The target, a BolA family transcriptional regulator from Candidatus Woesearchaeota (possibly one domain of it): MMELFEKIKTKIESTLCDSFVEVRNERSQHVGHSAGGAHVGIKVIYEGFKDKTIVEQHQMIYRILKDEMKTEIHSLQIETKVN

The starting binder, a nanobody: EVQLVESGGGLVQAGGSLRLSCAASGRTFRDYQMGWFRQAPGKERTFVARIIFDDDFTYYADSVKGRFTISRDNAKNTVYLQMNSLKPEDTAIYYCAAVEITGSFDDIEYWGQGTQVTVSS

In silico complex, binder last:
């Protein structure tokens, strides 16, 4: 869990230079019986979002984490901001 | 508002194949994550497959990996579930699901009515 969160944070920050990234556990008490992977919340503050739609901003994050979404991340909740 | 209508369910022998379709109406389809869930008799509804943007962003429950393929056609506002090598354990009502890209797949916004899939041995 903590190793995954550090990996996520590092991967986003190294790809999006000068971004600020918070990673949190979004564990749901209502998760069903398919309990594989982590429930992750991510807040990303990044100036490069300035000319992008919110969907494009989220797509940038999903693209960075594409491999982790296959196995390690069960659900991802993303919050994006421009400074 | 989004409305979801499933089709393509039916009775099939084990080892067979079915293709489910989910037609979406309403707002811009491409702004939604789409997925399939299923509910076997007496069981909770469980995740099957999810597609966010395109075929590069597809995700599957372990029980269906390698057998099921989710895809979407944004021009037709339709998501598909190709189900191959079907097993009796796949018998369930299959539900189409949608949530905005900015939302969480833990909190589905729209559900279809469901389509029955029955796999006989």
């Amino acid at each position: 869990m903590m190793e995954l969160f550090e990996k996520i944070k590092t991967k986003i920050e190294s790809t999006l230079c000068d971004s600020f990234v918070e990673v949190r556990n979004e564990r749901s008490q209502h998760v069903g019986h398919s309990a594989g992977g982590a429930h992750v919340g991510i807040k990303v503050i990044y100036e490069g979002f300035k000319d992008k739609t919110i969907v494009e901003q989220h797509q940038m994050i999903y693209r960075i984490l594409k491999d982790e979404m296959k196995t390690e991340i069960h659900s991802l909740q993303i919050e994006t901001k421009v400074n | 508002e989004v409305q979801l209508v499933e089709s393509g369910g039916g009775l099939v022998q084990a080892g067979g194949s079915l293709r489910l379709s989910c037609a979406a109406s309403g707002r811009t389809f491409r702004d939604y994550q789409m997925g399939w869930f299923r509910q076997a008799p007496g069981k909770e509804r469980t995740f099957v497959a999810r597609i966010i943007f395109d075929d590069d962003f597809t995700y599957y429950a372990d029980s269906v990996k390698g057998r099921f393929t989710i895809s979407r056609d944004n021009a037709k506002n339709t998501v598909y579930l190709q189900m191959n090598s079907l097993k009796p354990e796949d018998t369930a009502i299959y539900y189409c699901a949608a949530v905005e890209i900015t939302g969480s797949f833990d909190d589905i916004e729209y559900w279809g009515q469901g389509t029955q899939v029955t796999v006989s041995s």

The site combines a helical face of the target, including Val55, Gln59, Tyr62 and Arg63, with strand residues His39, Ser75 and Gln77. The binder's CDR2 loop lies against Gln59, Tyr62, Arg63, Met69 and Lys70, while CDR3 reaches Ile54, Val55, His58 and the strands. Numbering is sequential along each chain, with no antibody scheme.

All structures and binding effects here are model predictions, and experiments might disagree. Every mutation is made in the binder, and each mutant is compared with the working design, the best one so far.

Problem. What happens when phenylalanine 53, in CDR2, is changed to tyrosine?

Solution. Predicted affinity falls. Phe53 packs against the target's Gln59 and Tyr62, whereas the mutant has no reliable pose. Tyrosine adds only a hydroxyl, so this spot may favor a wholly nonpolar ring. Phe53 stays.

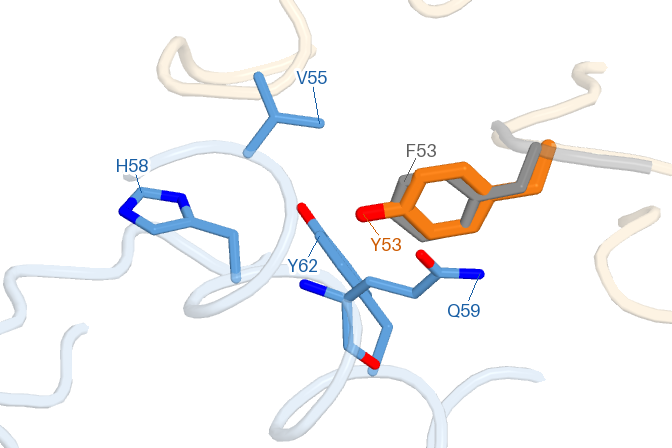
Phenylalanine 53 to tyrosine, with the old side chain in gray, the new one in orange and the target's Val55, His58, Gln59 and Tyr62 in blue. Dashes in these pictures mark polar contacts in a single prediction; a bond that most other predictions lack is treated as absent in the text.

Problem. What comes of pairing phenylalanine 57 to methionine, in CDR2, with aspartate 106 to asparagine, in CDR3?

Solution. Predicted binding is essentially unchanged. Met57 keeps the ring's contact with the target's Tyr62 but trades Arg63 for Lys66. Asp106 hydrogen-bonds to the target's His39 and Ser75, and Asn106 holds only Ser75. New packing by the binder's Phe53, Ile101 and Thr102 may offset any loss. Neither mutation is kept.

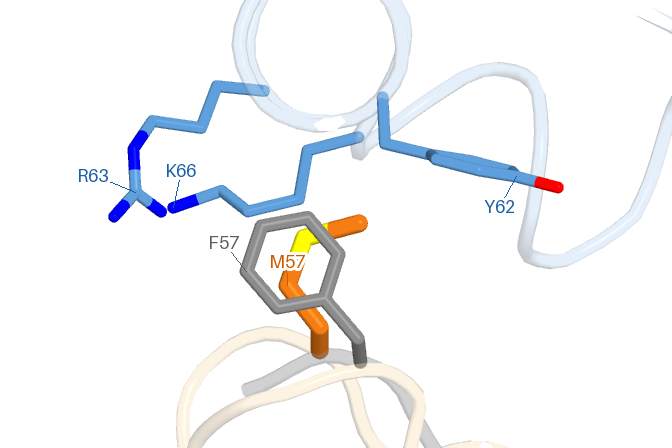
Phenylalanine 57 to methionine, beside the target's Tyr62, Arg63 and Lys66.

Problem. Suppose two CDR2 residues change together, arginine 50 to threonine and phenylalanine 53 to threonine. What follows?

Solution. The mutant is a far poorer predicted binder and is set aside. Arg50 lightly touches the target's Tyr62, Met69, His74 and Ser75, and Phe53 rests on Gln59 and Tyr62. With the two short threonines, no convincing pose emerges. Lost reach and lost packing are both plausible causes, and this pair cannot separate them.

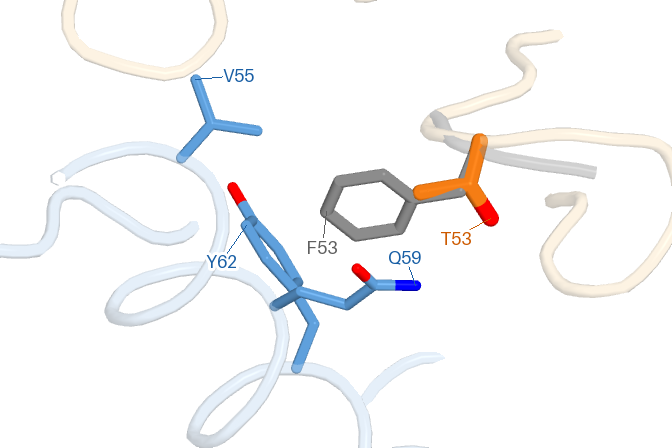
Phenylalanine 53 to threonine, laid onto the working design's pose, with the target's Val55, Gln59 and Tyr62.

Problem. How does the design respond to aspartate 56 to glycine, in CDR2?

Solution. Predicted affinity falls steeply, and the pose becomes uncertain. Asp56 only grazes the target's Lys66 and Lys70, too little to explain the drop. Its negative charge may suit this basic patch, or glycine may loosen the loop. Asp56 remains.

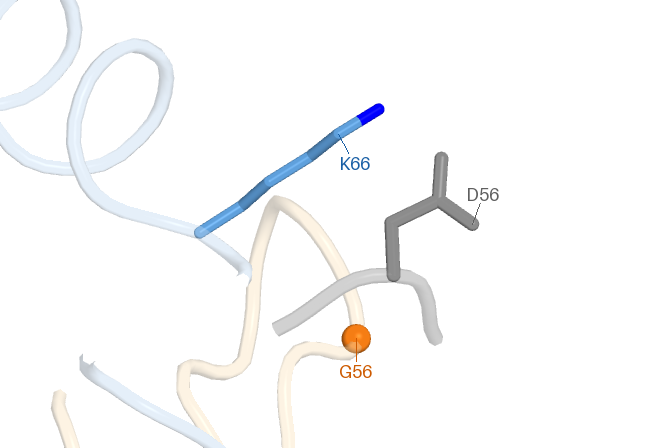
Aspartate 56 to glycine, near the target's Lys66.

Problem. And threonine 58 to asparagine, in the same loop?

Solution. Predicted binding holds about level. Both residues hydrogen-bond to the target's Lys70 through their backbone, which probably makes the side chain secondary. The working design keeps Thr58.

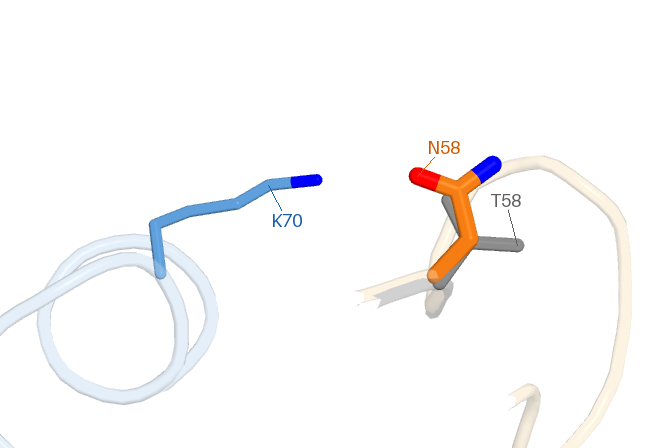
Threonine 58 to asparagine, next to the target's Lys70.

Problem. What does phenylalanine 53 to serine do?

Solution. It is predicted to diminish binding, and is dropped. The ring's packing on the target's Gln59 and Tyr62 gives way to a complex that cannot be placed with confidence. A small polar side chain presumably cannot cover the same surface.

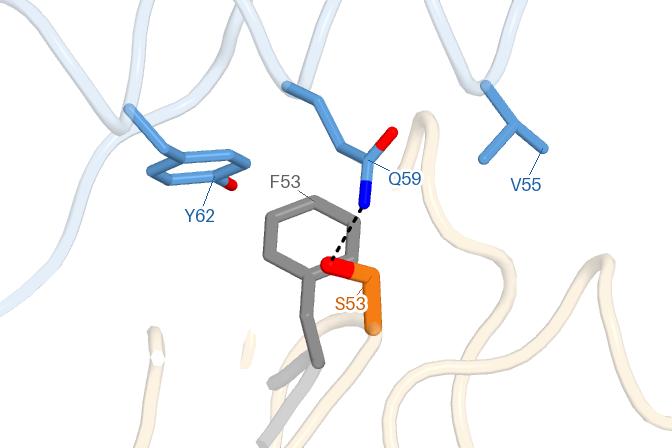
Phenylalanine 53 to serine, with the target's Val55, Gln59 and Tyr62.

Problem. In CDR3, what is the effect of glycine 103 to lysine?

Solution. This mutant is a better predicted binder and becomes the working design. Gly103 brushes the target's Leu76, and Lys103 brushes both Leu76 and Gln77. Such faint contacts do not explain the gain, though replacing a flexible glycine may steady the loop.

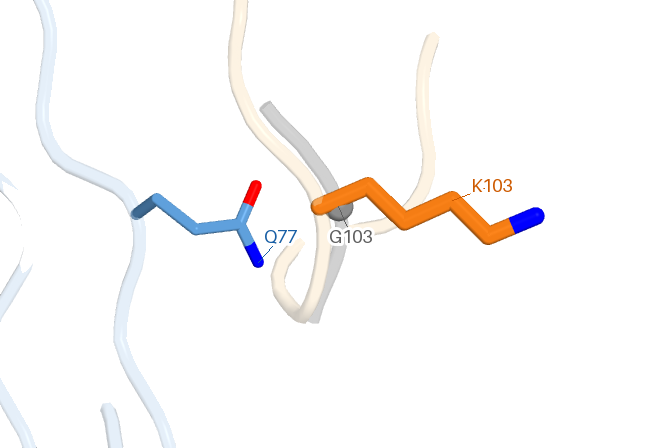
Glycine 103 to lysine, beside the target's Gln77.

Problem. With Lys103 in place, how does phenylalanine 53 to tyrosine fare?

Solution. Predicted binding is reduced. Tyr53 keeps the packing on the target's Gln59 and Tyr62, adds Val55, and hydrogen-bonds to the backbone of Val55 and Gln59. More contacts need not mean a better design: the hydroxyl must shed water to make those bonds, and may not repay the cost. Phe53 is retained.

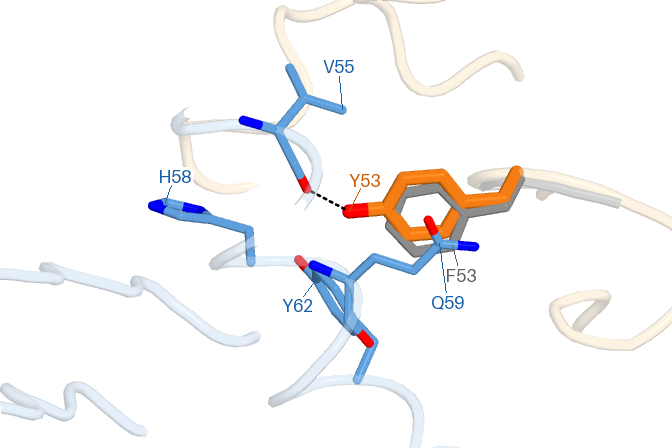
Phenylalanine 53 to tyrosine, among the target's Val55, His58, Gln59 and Tyr62.

Problem. What about aspartate 106 to leucine, in CDR3?

Solution. The result is a poorer predicted binder, so Asp106 stays. Leucine packs against the target's His30 and Ser75 but cannot make aspartate's hydrogen bonds to His39 and Ser75. Since the earlier mutant with Asn106 keeps the Ser75 bond and holds level, hydrogen bonding may matter more here than charge.

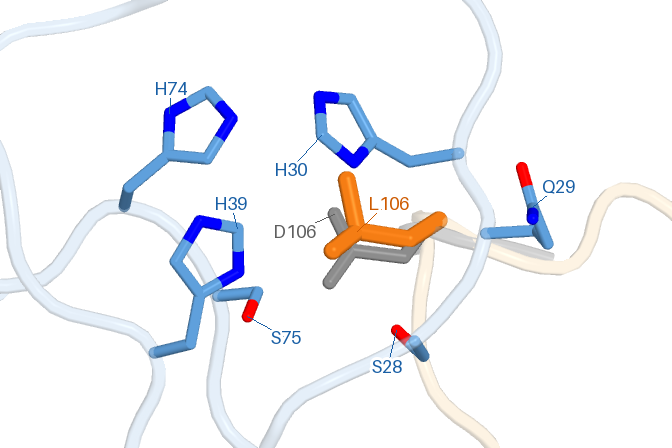
Aspartate 106 to leucine, with the target's Ser28, Gln29, His30, His39, His74 and Ser75.

Problem. What happens when phenylalanine 57 to glycine, in CDR2, accompanies isoleucine 101 to leucine, in CDR3?

Solution. Predicted affinity rises, and both mutations enter the working design. Gly57 gives up the ring's packing on the target's Tyr62 and Arg63. Ile101 by now only skims Val55, His58 and Tyr62, whereas Leu101, branching farther from the backbone, settles against Gln59 and Tyr62.

The pose also shifts. The binder's framework Phe47 meets Ala35, Arg50 hydrogen-bonds to the backbone of Met69 and Ile73, and Tyr59 leaves Met69. The new seating may underlie the gain, but this mutant cannot assign it to either mutation.

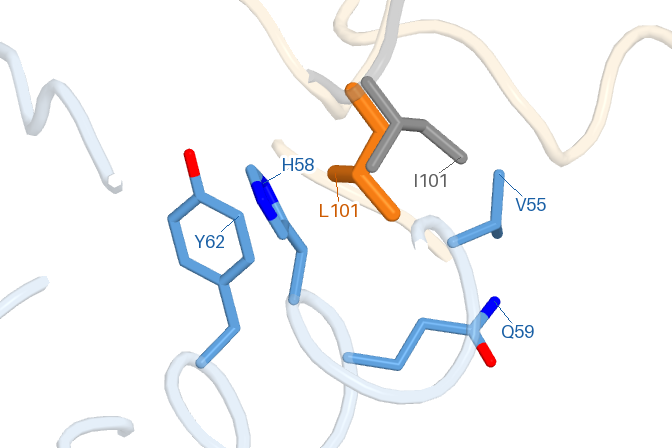
Isoleucine 101 to leucine, with the target's Val55, His58, Gln59 and Tyr62.

Problem. In this shifted pose, what does phenylalanine 53 to tyrosine bring?

Solution. Predicted binding is sharply reduced, and the mutation is discarded. Phe53 now spans the target's Gln59, Tyr62 and Arg63, while Tyr53 loses Gln59. The binder's Phe47 comes off Ala35 and His74, and Arg50 loses its bond to Met69. Contacts gained by Thr58, Tyr59 and Leu101 apparently do not compensate. Once more, the hydroxyl seems hard to accommodate.

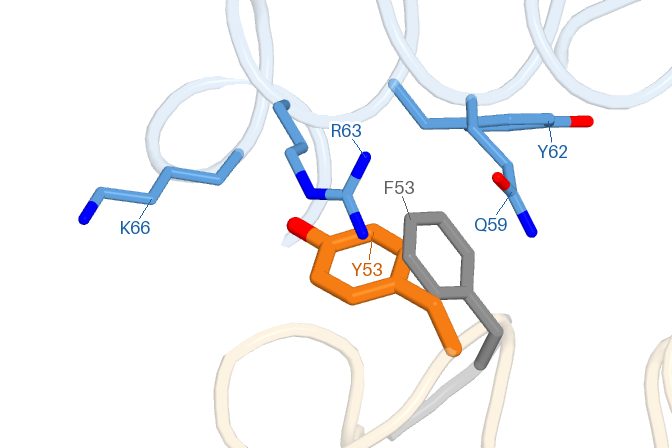
Phenylalanine 53 to tyrosine, alongside the target's Gln59, Tyr62, Arg63 and Lys66.

Problem. Turning to CDR1, what follows from glutamine 33 to methionine?

Solution. The mutation is predicted to boost binding and is carried forward. Either side chain makes only glancing contact with the target's Tyr62, so the benefit may be indirect, perhaps from a less polar neighbor helping to seat the loops. The binder's Asp55 gains a salt bridge with Arg63 and Leu101 gains packing on His58, while Ile52 loses Met69.

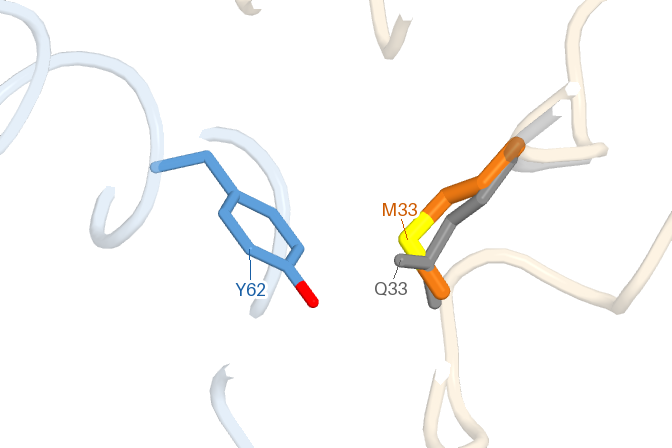
Glutamine 33 to methionine, near the target's Tyr62.

Problem. How does isoleucine 52 to asparagine, in CDR2, compare?

Solution. It makes a much poorer predicted binder. Asn52 still lies on the target's Tyr62, and the binder's Met33 now packs there too, but the salt bridge from Asp55 to Arg63 disappears. A polar amide is probably a poor substitute for hydrocarbon against that ring. Ile52 is kept.

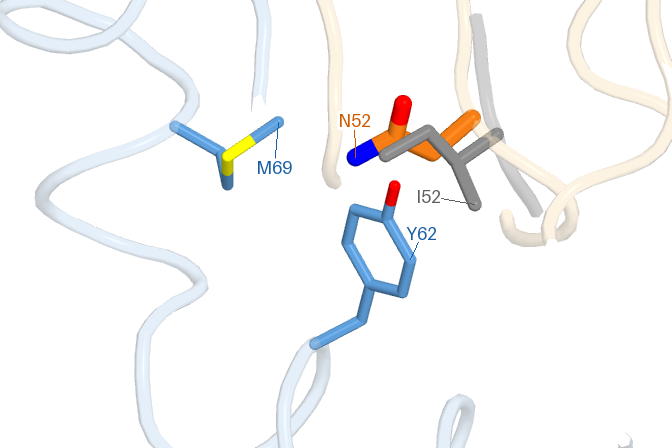
Isoleucine 52 to asparagine, with the target's Tyr62 and Met69.

Problem. What results from methionine 33 to isoleucine, in CDR1, together with arginine 50 to serine, in CDR2?

Solution. Predicted affinity falls a long way, and neither mutation is adopted. The mutant finds no dependable pose. Met33 is only in light contact with the target's Tyr62, but Arg50 hydrogen-bonds to the backbone of Met69, Ile73 and His74, which serine is too short to match. That makes Arg50 the likelier loss, although it is never changed alone.

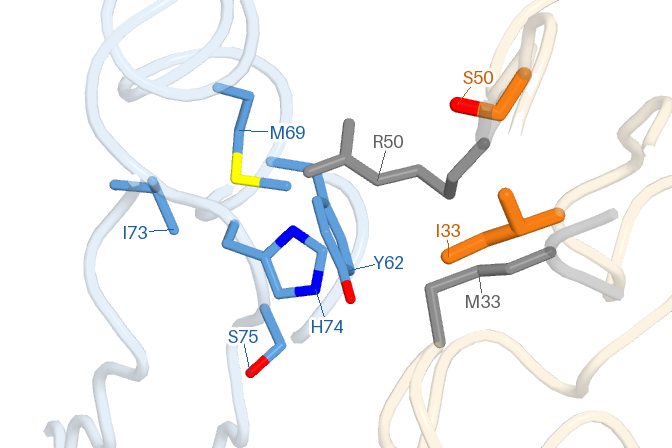
Arginine 50 to serine and methionine 33 to isoleucine, with the target's Tyr62, Met69, Ile73, His74 and Ser75.

Problem. What if the original ring returns, through glycine 57 to phenylalanine?

Solution. Predicted binding is about the same, and Gly57 stays. Glycine has no lasting contact, while Phe57 packs on the target's Tyr62, Arg63, Lys66 and Met69. In exchange, the binder's Phe53 and Asp55 lose Arg63, and Leu101 loses His58. The trade appears even, which suggests that the earlier paired gain owes more to Leu101.

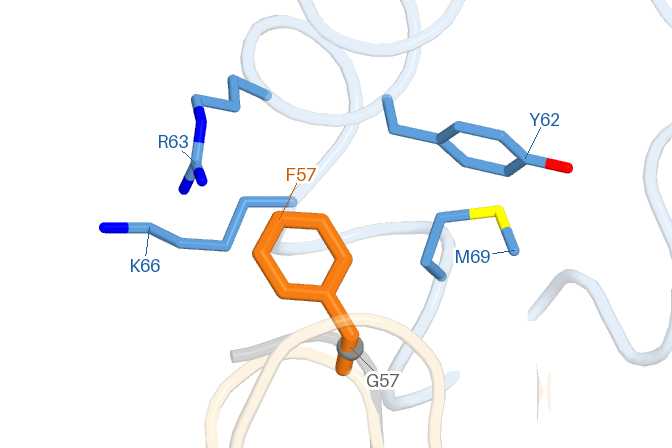
Glycine 57 to phenylalanine, among the target's Tyr62, Arg63, Lys66 and Met69.

Problem. What do methionine 33 to asparagine and phenylalanine 53 to glycine do together?

Solution. They are predicted to diminish binding greatly and are set aside. Asn33 turns a light touch on the target's Tyr62 into a hydrogen bond, but Gly53 forfeits the packing on Gln59, Tyr62 and Arg63. The other position 53 mutants point to the missing ring, though Asn33 may contribute.

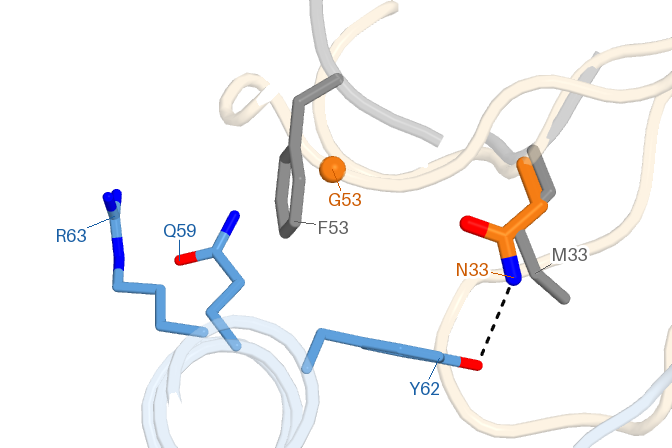
Phenylalanine 53 to glycine and methionine 33 to asparagine, with the target's Gln59, Tyr62 and Arg63.

The best design overall carries glutamine 33 to methionine, phenylalanine 57 to glycine, isoleucine 101 to leucine and glycine 103 to lysine. It is a far better predicted binder than the start, and its interface is modelled with confidence.

Its sequence: EVQLVESGGGLVQAGGSLRLSCAASGRTFRDYMMGWFRQAPGKERTFVARIIFDDDGTYYADSVKGRFTISRDNAKNTVYLQMNSLKPEDTAIYYCAAVELTKSFDDIEYWGQGTQVTVSS

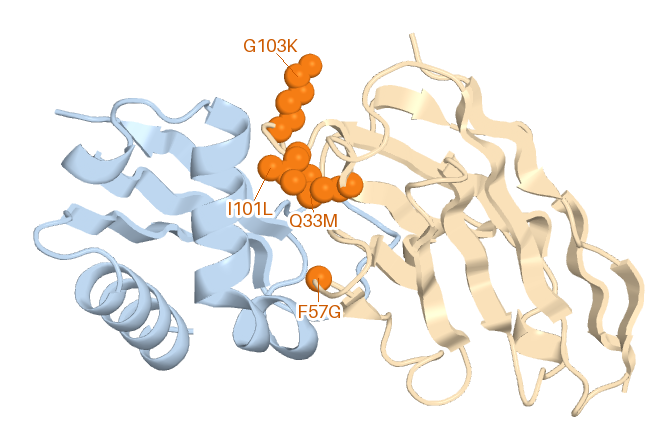
The whole final complex, with the target in pale blue, the binder in pale orange and side chains that differ from the start as orange spheres.

For this target, the predictions favor nonpolar cover over the helix around Tyr62, supplied by the binder's Phe53, Ile52 and Leu101, with Thr102 against Ile54, Val55 and His58. Around that patch they favor polar partners: Arg50 reaching the backbone of Met69, Ile73 and His74, Asp55 and Asp56 pairing with Arg63, and a hydrogen-bonding residue at 106 facing His39 and Ser75. The binder's Phe47 and Tyr59 extend the interface over the target's loops near Ala35 and His74.

Met33 and Lys103 improve predicted binding despite little direct contact, while positions 57 and 58 tolerate the alternatives tried. The predictions disfavor tyrosine or a small residue at 53, asparagine at 52, glycine at 56, leucine at 106 and, on the evidence of paired mutations only, a short side chain at 50.